Mutations in a minibinder against a Paenibacillus helix-turn-helix regulator

The target was a helix-turn-helix transcriptional regulator from Paenibacillus, possibly a single domain of it.

Target sequence: MLSLLVESGPETPTLQRESRAEIYVEQVIDFIEMNFSQKITIEDIAHLIGLNRSYLCSLFKQQMNISIQDYLIRYRMDMAAKMLGSTDLSIGDIARSVGYADPLLFSKMFKKVKGASPKHYRSATALT

Starting binder sequence: MSLEEQVRQFTEEMKKTPEYQKASPEKKREFEEMAKKYLALAKKMKNPTEVEQRRVLRRMNQQAYKIFGTGLIYGLQ

Computed backbone of the complex, before any changes:
């Protein structure tokens, strides 16, 4: 019946109608992109979507190959990197703007994800 | 702007990132192969809607996160 779906194997991109799993994953991503600057927990996302937390985590990992928590962290650090290169905001202000109350934790995580401290990252971006 | 042009623009902007530039040859090859597949998809799509175009680019970006741990946001060009 759906021969076109057979051609869309796991690594072949397609725009067929979304499966239920794909819909849930997009809802998680949309929530993160709209709310990354605020405190979010995986529990909050699961409650909003109406799913069991463990099921949502497994579903997201299966579809994305990274955890929801890792996706949130990476998204925040990418937004912070943009702010470091395009604004004069302090490191503390940028940390708060991307959802980190503790600028020391932010700086440690930023270095882990981006490979350099926020200060060094900003200096390197300004030179280019 | 056509979806084909947007896919090419995404590909070129990802290559400018430090994460791509320092990535292993295997990860660069994986990205190039993924980019080729999405370009082929974009060429096959007949008059894609804005929703369909956004979904294609979002899926490409999700693959970039899987490969490099980073992606593009708000037109990082």
């Amino acid at each position: 019946m759906l021969s076109l779906l057979v051609e869309s194997g796991p690594e072949t991109p397609t725009l067929q109608r979304e499966s239920r799993a794909e819909i849930y994953v997009e809802q998680v991503i949309d929530f993160i992109e709209m709310n990354f600057s605020q405190k979010i927990t995986i529990e909050d996302i699961a409650h909003l979507i109406g799913l069991n937390r463990s099921y949502l985590c497994s579903l997201f990992k299966q579809q994305m190959n990274i955890s929801i928590q890792d996706y949130l962290i990476r998204y925040r650090m990418d937004m912070a990197a943009k702010m470091l290169g395009s604004t004069d905001l302090s490191i503390g202000d940028i940390a708060r703007s991307v959802g980190y109350a503790d600028p020391l934790l932010f700086s440690k995580m930023f270095k882990k994800v981006k490979g350099a401290s926020p200060k060094h990252y900003r200096s390197a971006t300004a030179l280019t | 702007m056509s979806l084909e042009e947007q896919v090419r623009q995404f590909t070129e902007e990802m290559k400018k990132t430090p994460e791509y530039q320092k990535a292993s040859p295997e990860k660069k090859r994986e990205f190039e192969e993924m980019a080729k597949k999405y370009l082929a998809l974009a060429k096959k799509m007949k008059n894609p809607t804005e929703v369909e175009q956004r979904r294609v680019l979002r899926r490409m970006n999700q693959q970039a996160y899987k490969i490099f741990g980073t992606g593009l946001i708000y037109g990082l060009q």

Every structure and effect described here was predicted by computation, and none was measured.

1. In this model, R58Y and G69W appeared to leave the binder worse at binding the target. Arg58, on binder helix 4, had lain against the target's Ile29 and formed salt bridges with its Asp30 and Glu33, while the binder's loop residue Gly69 had grazed target Arg74. The variant had no reliable placement, so lost charge and added bulk were both possible causes. The starting sequence remained the working design.

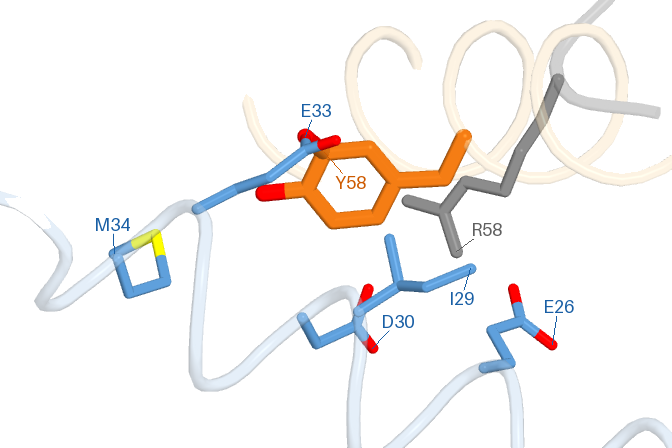
R58Y near target Ile29, Asp30 and Glu33, with the old side chain gray, the new one orange and target residues blue. Here and below, any dashes link polar atoms that lie close in one sampled model; a bond that most other predictions lack is treated as absent in the text.

2. R58I with K66H appeared detrimental to predicted binding. Besides removing the Arg58 salt bridges again, this replaced binder Lys66, also on helix 4, which had hydrogen-bonded to the backbone of target Gln63 and rested on Met64. Isoleucine offers acidic neighbours no polar partner, and histidine lacks lysine's reach. No dependable pose emerged, and the pair was dropped.

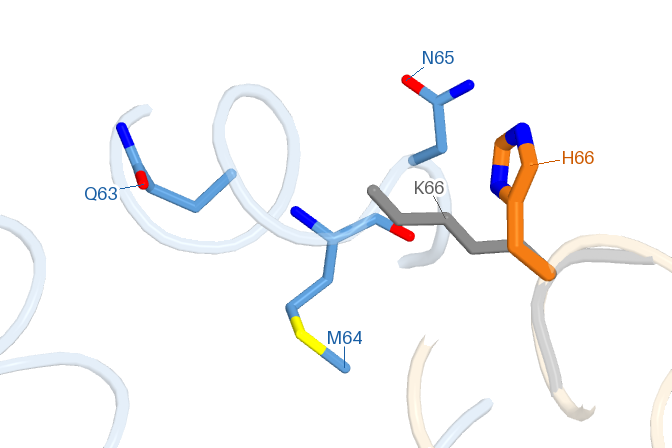
K66H near target Gln63, Met64 and Asn65, with the variant laid onto the earlier design's pose.

3. With E52M and R59H, the binder was predicted to grip the target worse. On helix 4, Glu52 had leaned on target Leu15, and Arg59 had paired with target Glu22 and hydrogen-bonded to the Thr14 backbone. A short, mostly neutral histidine would struggle to do both jobs, but the complex was too uncertain to show this. Neither mutation was kept.

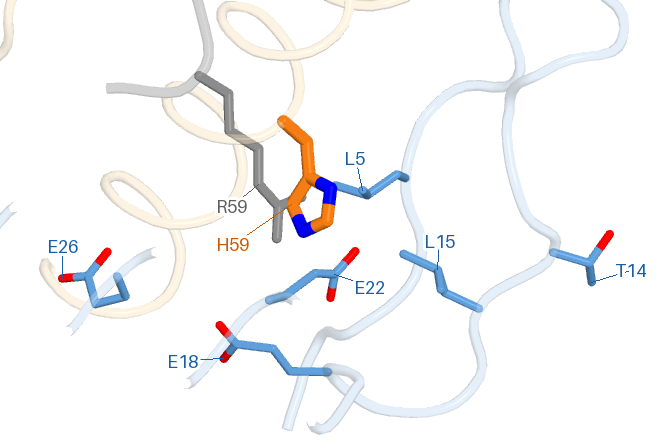
R59H near target Thr14, Glu18 and Glu22.

4. In this model, E52D, R54K and I67T appeared to leave the binder better at binding the target. All lay on helix 4. The shorter Asp52 only brushed target Leu15, and neither 54 nor 67 made a lasting contact before or after. The pose shifted, and Leu41 on binder helix 3 traded target Pro13 for Leu15. That nonpolar pairing may have helped, though the contacts gave no clear explanation. This became the working design.

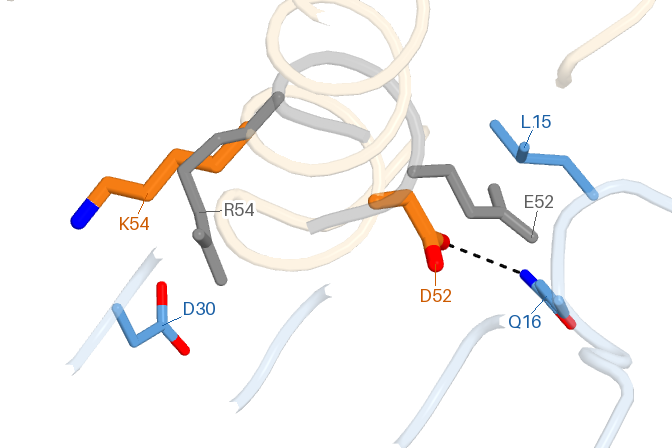
E52D and R54K with target Leu15, Gln16 and Asp30.

5. R59Q and G69N appeared harmful to modelled binding. In the working design, Arg59 formed salt bridges with target Glu18 and Glu22, and the Gly69 backbone hydrogen-bonded to target Arg74. Glutamine removed the positive charge, and asparagine may have restricted a loop that relied on glycine's flexibility. The variant could not be placed with confidence and was set aside.

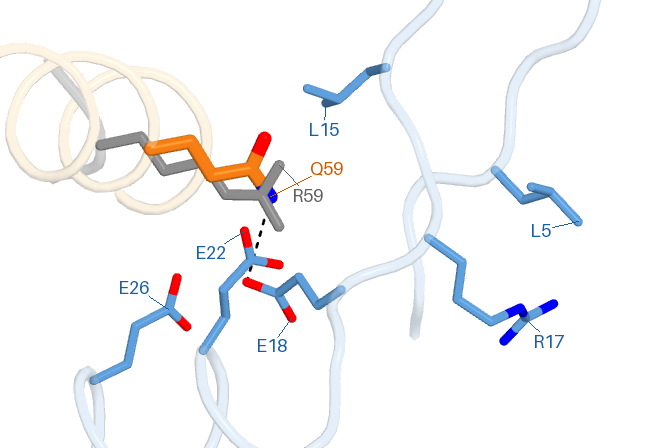
R59Q near target Glu18 and Glu22.

6. With E33P, R59W and K66V, the binder was expected to grip the target far worse. Binder Glu33 had no stable target contact, but a proline there could disrupt helix 3. Tryptophan could not replace the Arg59 salt bridges, and valine shortened a side chain that had lain on target Met64 and Asn65. Without a trustworthy pose, these effects could not be separated, and all were discarded.

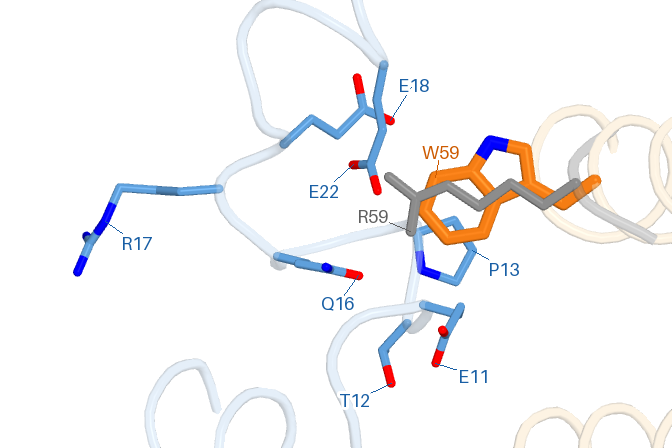
R59W near target Gln16, Glu18 and Glu22.

7. In this model, Y38F, V56A and I73M appeared to leave the binder no better or worse at binding the target. On helix 3, Tyr38 had skimmed target Leu2, whereas Phe38 met Pro13. On helix 4, Ala56 gave up most of valine's contact with target Leu15. In the binder's terminal loop, Met73 covered the same target residues as isoleucine: Tyr75, Asp78, Met79 and Lys82. Small gains and losses may have cancelled, and the working design stood.

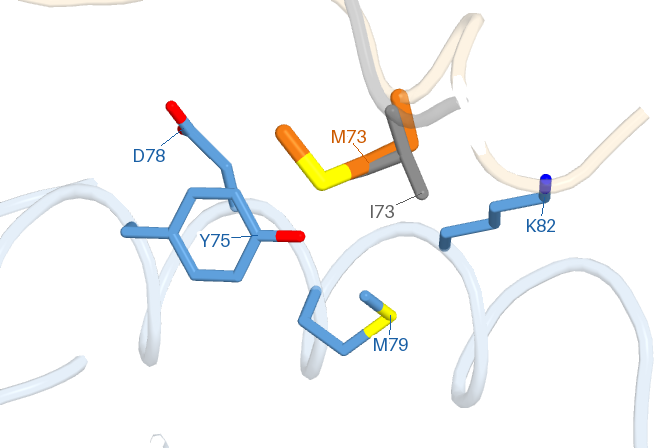
I73M with target Tyr75, Asp78, Met79 and Lys82.

8. Y74F and G75P appeared beneficial to predicted binding. Both sat in the terminal loop, where neither original residue had engaged the target consistently. Phe74 still did not, and Pro75 only just reached target Lys82, so direct contacts hardly explained the gain. Proline may have stiffened the loop beside binder Ile73. Both mutations were carried forward.

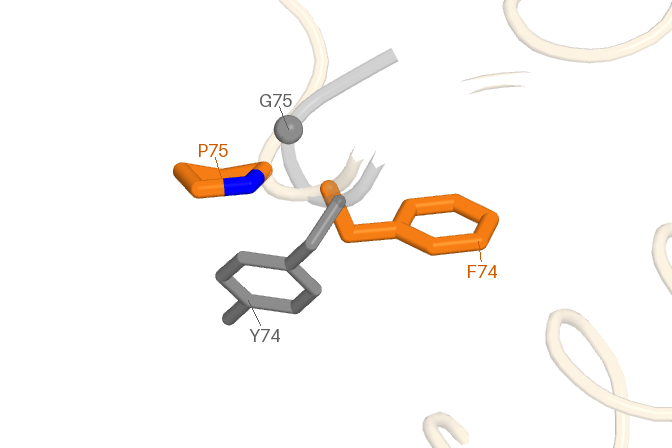
G75P and Y74F, with no target residue close enough to be drawn.

9. With L41V, R58H and I73Y, the binder was predicted to hold the target less well. Val41 scarcely reached target Leu15. His58 lay on target Glu26 and Ile29 and hydrogen-bonded to Glu33, while binder Lys54 took over the salt bridges to Asp30 and Glu33. Tyr73 left target Met79 and Lys82 for Tyr71 and Arg74. In the shifted pose, binder Tyr65 lost its hydrogen bond to target Asp78, and binder Glu19 its salt bridge to Lys114. Design 8 remained the working design.

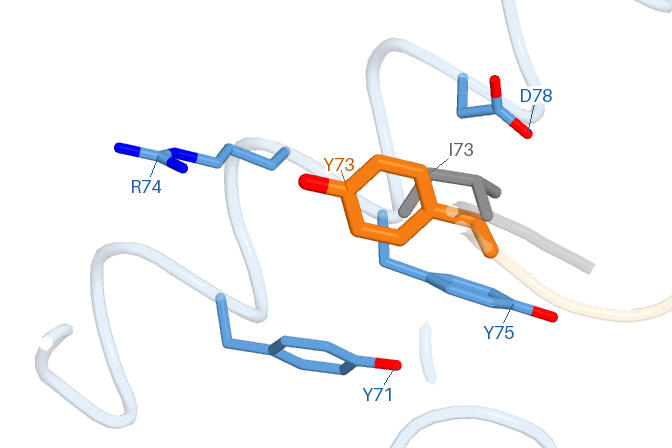
I73Y with target Tyr71, Arg74, Tyr75 and Asp78, the old binder laid onto the new pose.

10. In this model, Y65V and I73A appeared to leave the binder far worse at binding the target. Tyr65, on helix 4, had lain against target Tyr71, Arg74 and Asp78, and Ile73 had covered the adjoining surface around Tyr75 and Met79. Shrinking both probably removed much of the buried surface at this end of the interface. No credible pose was found, and the pair was rejected.

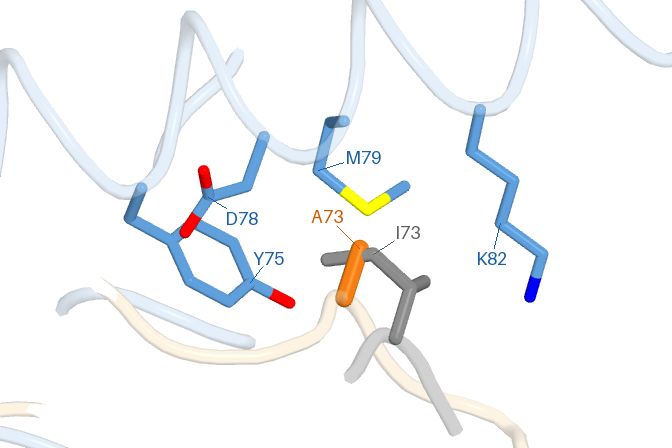
I73A near target Tyr75, Asp78, Met79 and Lys82.

11. L41V with I73Y appeared strongly detrimental to predicted binding. Val41 contacted target Pro13 and Leu15, and Tyr73 again moved toward target Tyr71 and Arg74. Binder Tyr65 gained target Met64 and Ile66 but lost its hydrogen bond to Asp78, perhaps displaced by the new ring. Design 9 differed only in having His58 and had suffered less, so histidine seemed helpful in this background. Neither mutation was kept.

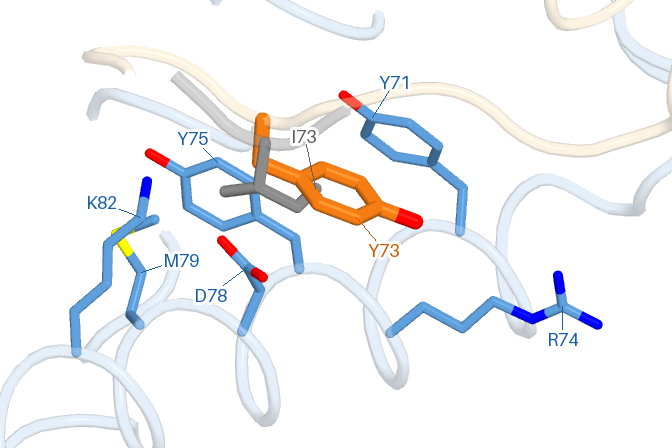
I73Y with target Tyr71, Arg74, Tyr75 and Asp78, the old binder superposed on the new pose.

12. With Y38F, L41V and I73Y, the binder was expected to grip the target far worse. Position 38 stayed largely clear of the target with either ring, and adding Phe38 did not rescue the preceding pair. Tyr73 made the same contacts as in that design. Val41 kept target Leu15, but binder Val56 lost it as the pose moved. The working design was unchanged.

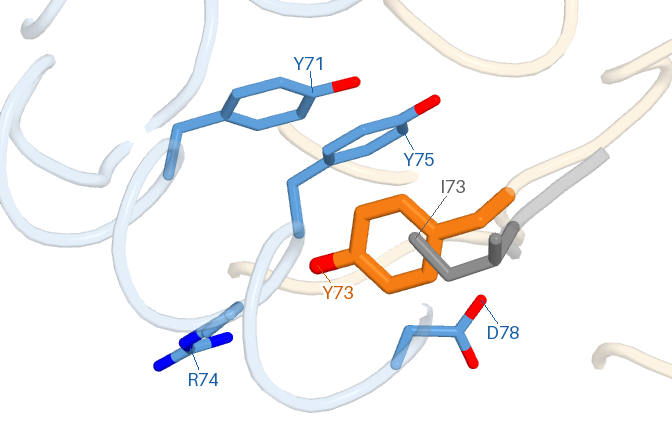
I73Y beside target Tyr71, Arg74, Tyr75 and Asp78, with the old binder placed in the new pose.

13. In this model, L41V and R58H appeared to leave the binder worse at binding the target. Val41 slipped off target Leu15 and only grazed Thr14. His58 made just glancing contacts around target Asp30 and Glu33, whose salt bridges passed to binder Lys54. Since Ile73 was intact, the decline did not require Tyr73. Every design with Val41 had fallen behind, suggesting that valine was too short here, although it was never tested alone. This pair was dropped too.

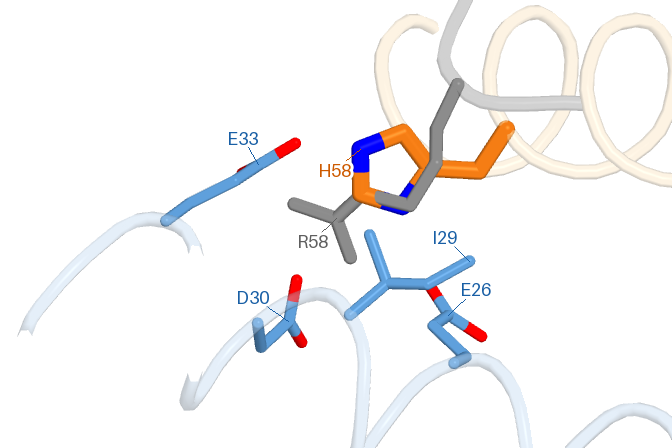
R58H with target Glu26, Ile29, Asp30 and Glu33.

14. L41F and K66Q appeared unfavorable for modelled binding. Phe41 kept target Leu15 and added Leu5, while Gln66 exchanged lysine's packing on target Asn65 for a backbone hydrogen bond. As the pose shifted, binder Lys37 and Tyr38 reached Leu15, but Val56 left it, Gln62 left target Ile29, and the Glu19 salt bridge to target Lys114 broke. These losses, or the missing lysine, may have outweighed the added packing. Design 8 stayed in place.

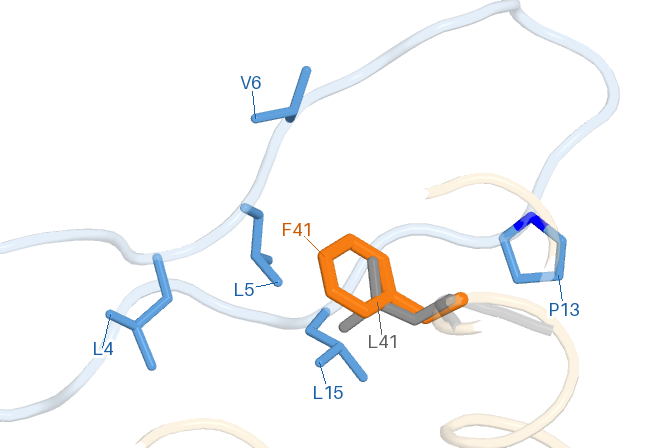
L41F with target Leu5, Pro13 and Leu15, the old binder laid onto the new pose.

15. With R58H, Y65F and I73Y, the binder was predicted to grip the target better. Phe65, lacking the hydroxyl to bond with target Asp78, settled against Met64, Ile66 and Tyr71, and its backbone hydrogen-bonded to Asn65. Tyr73 lay along target Tyr71, Arg74, Tyr75 and Asp78, with a backbone hydrogen bond to Lys82. His58 hydrogen-bonded to target Glu33, and binder Lys54 paired with Asp30 and Glu33. Unlike design 9, this one kept Leu41 and carried Phe65, and either difference could explain the reversal. It became the working design.

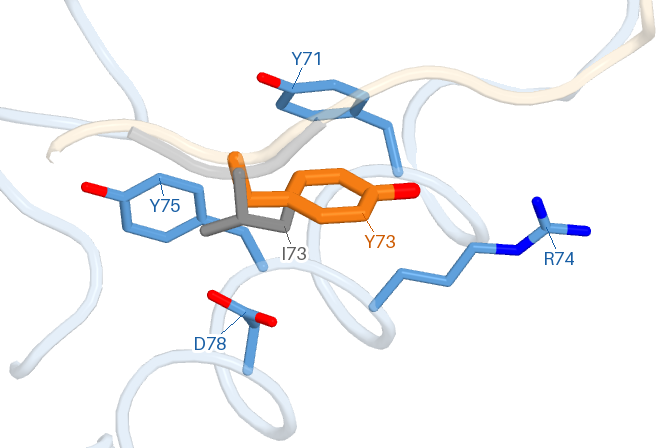
I73Y against target Tyr71, Arg74, Tyr75 and Asp78, with the old binder overlaid on the new pose.

16. In this model, Y38F and L41F appeared to leave the binder better at binding the target. Tyr38 had made no consistent contact, and Leu41 had only skimmed target Thr14 and Leu15. Now both phenylalanines pressed on Leu15, and binder Ala40 met target Pro13. Binder Arg59 also switched its salt bridge from target Glu18 to Glu22. Each mutation had appeared earlier without a gain, so the benefit probably depended on their pairing or on the new pose. Both were carried forward.

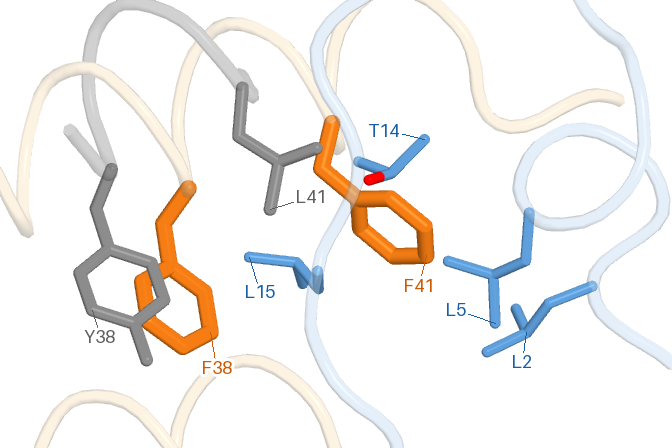
L41F and Y38F with target Leu2, Leu5, Thr14 and Leu15.

17. F65W and P75Q appeared detrimental to predicted binding. Trp65 kept target Met64, Ile66 and Tyr71 and added Arg74, but lost the backbone hydrogen bond to Asn65. Gln75 lay on target Met79, while the backbone bonds from binder positions 73 and 75 to target Lys82 disappeared, as did the bond from binder His58 to target Glu33. An oversized ring or a looser loop could have been responsible. Neither mutation was kept.

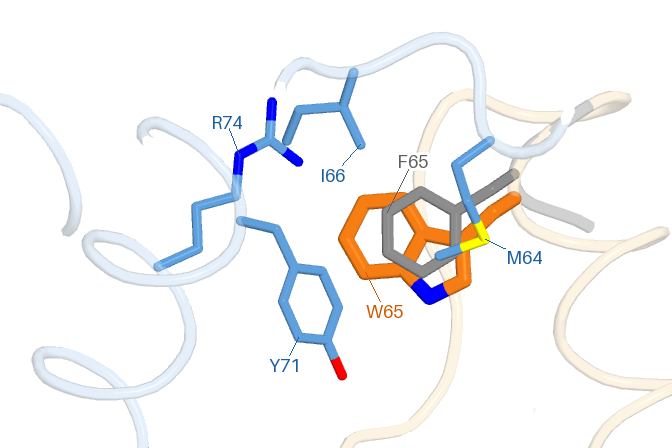
F65W with target Met64, Ile66, Tyr71 and Arg74.

Design 16 was the best overall, with a confidently modelled interface and far better predicted binding than the start. It carried Y38F, L41F, E52D, R54K, R58H, Y65F, I67T, I73Y, Y74F and G75P.

Final binder sequence: MSLEEQVRQFTEEMKKTPEYQKASPEKKREFEEMAKKFLAFAKKMKNPTEVDQKRVLHRMNQQAFKTFGTGLYFPLQ

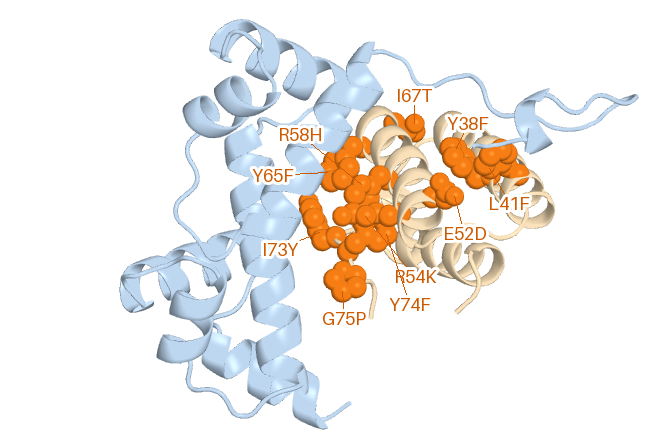
The final complex, with the target pale blue, the binder pale orange and side chains that differ from the start as orange spheres.

The predictions favored nonpolar packing at both ends of the interface and polar contacts between them. At one end, the target's Pro13 and Leu15 loop suited a hydrophobic face on helix 3, with phenylalanines together at binder positions 38 and 41. In the middle, target Glu18, Glu22, Asp30 and Glu33 suited basic or hydrogen-bonding partners: binder Lys54, Arg55, His58 and Arg59, with Gln62 bonding to target Glu22 and Gln63. At the other end, they favored binder Phe65 on target Met64, Ile66 and Tyr71, combined with Tyr73 along the target helix from Tyr71 to Asp78. Binder Gly69, Phe74 and Pro75 contributed backbone hydrogen bonds there.

The predictions disfavored designs that replaced Arg59, Lys66 or Gly69, put valine at 41, placed tyrosine or isoleucine at 58, shrank 65 and 73 together, or combined tryptophan at 65 with glutamine at 75. Because every design changed several residues, these preferences applied to combinations, and His58, Phe41 and Tyr73 each appeared in both gains and losses.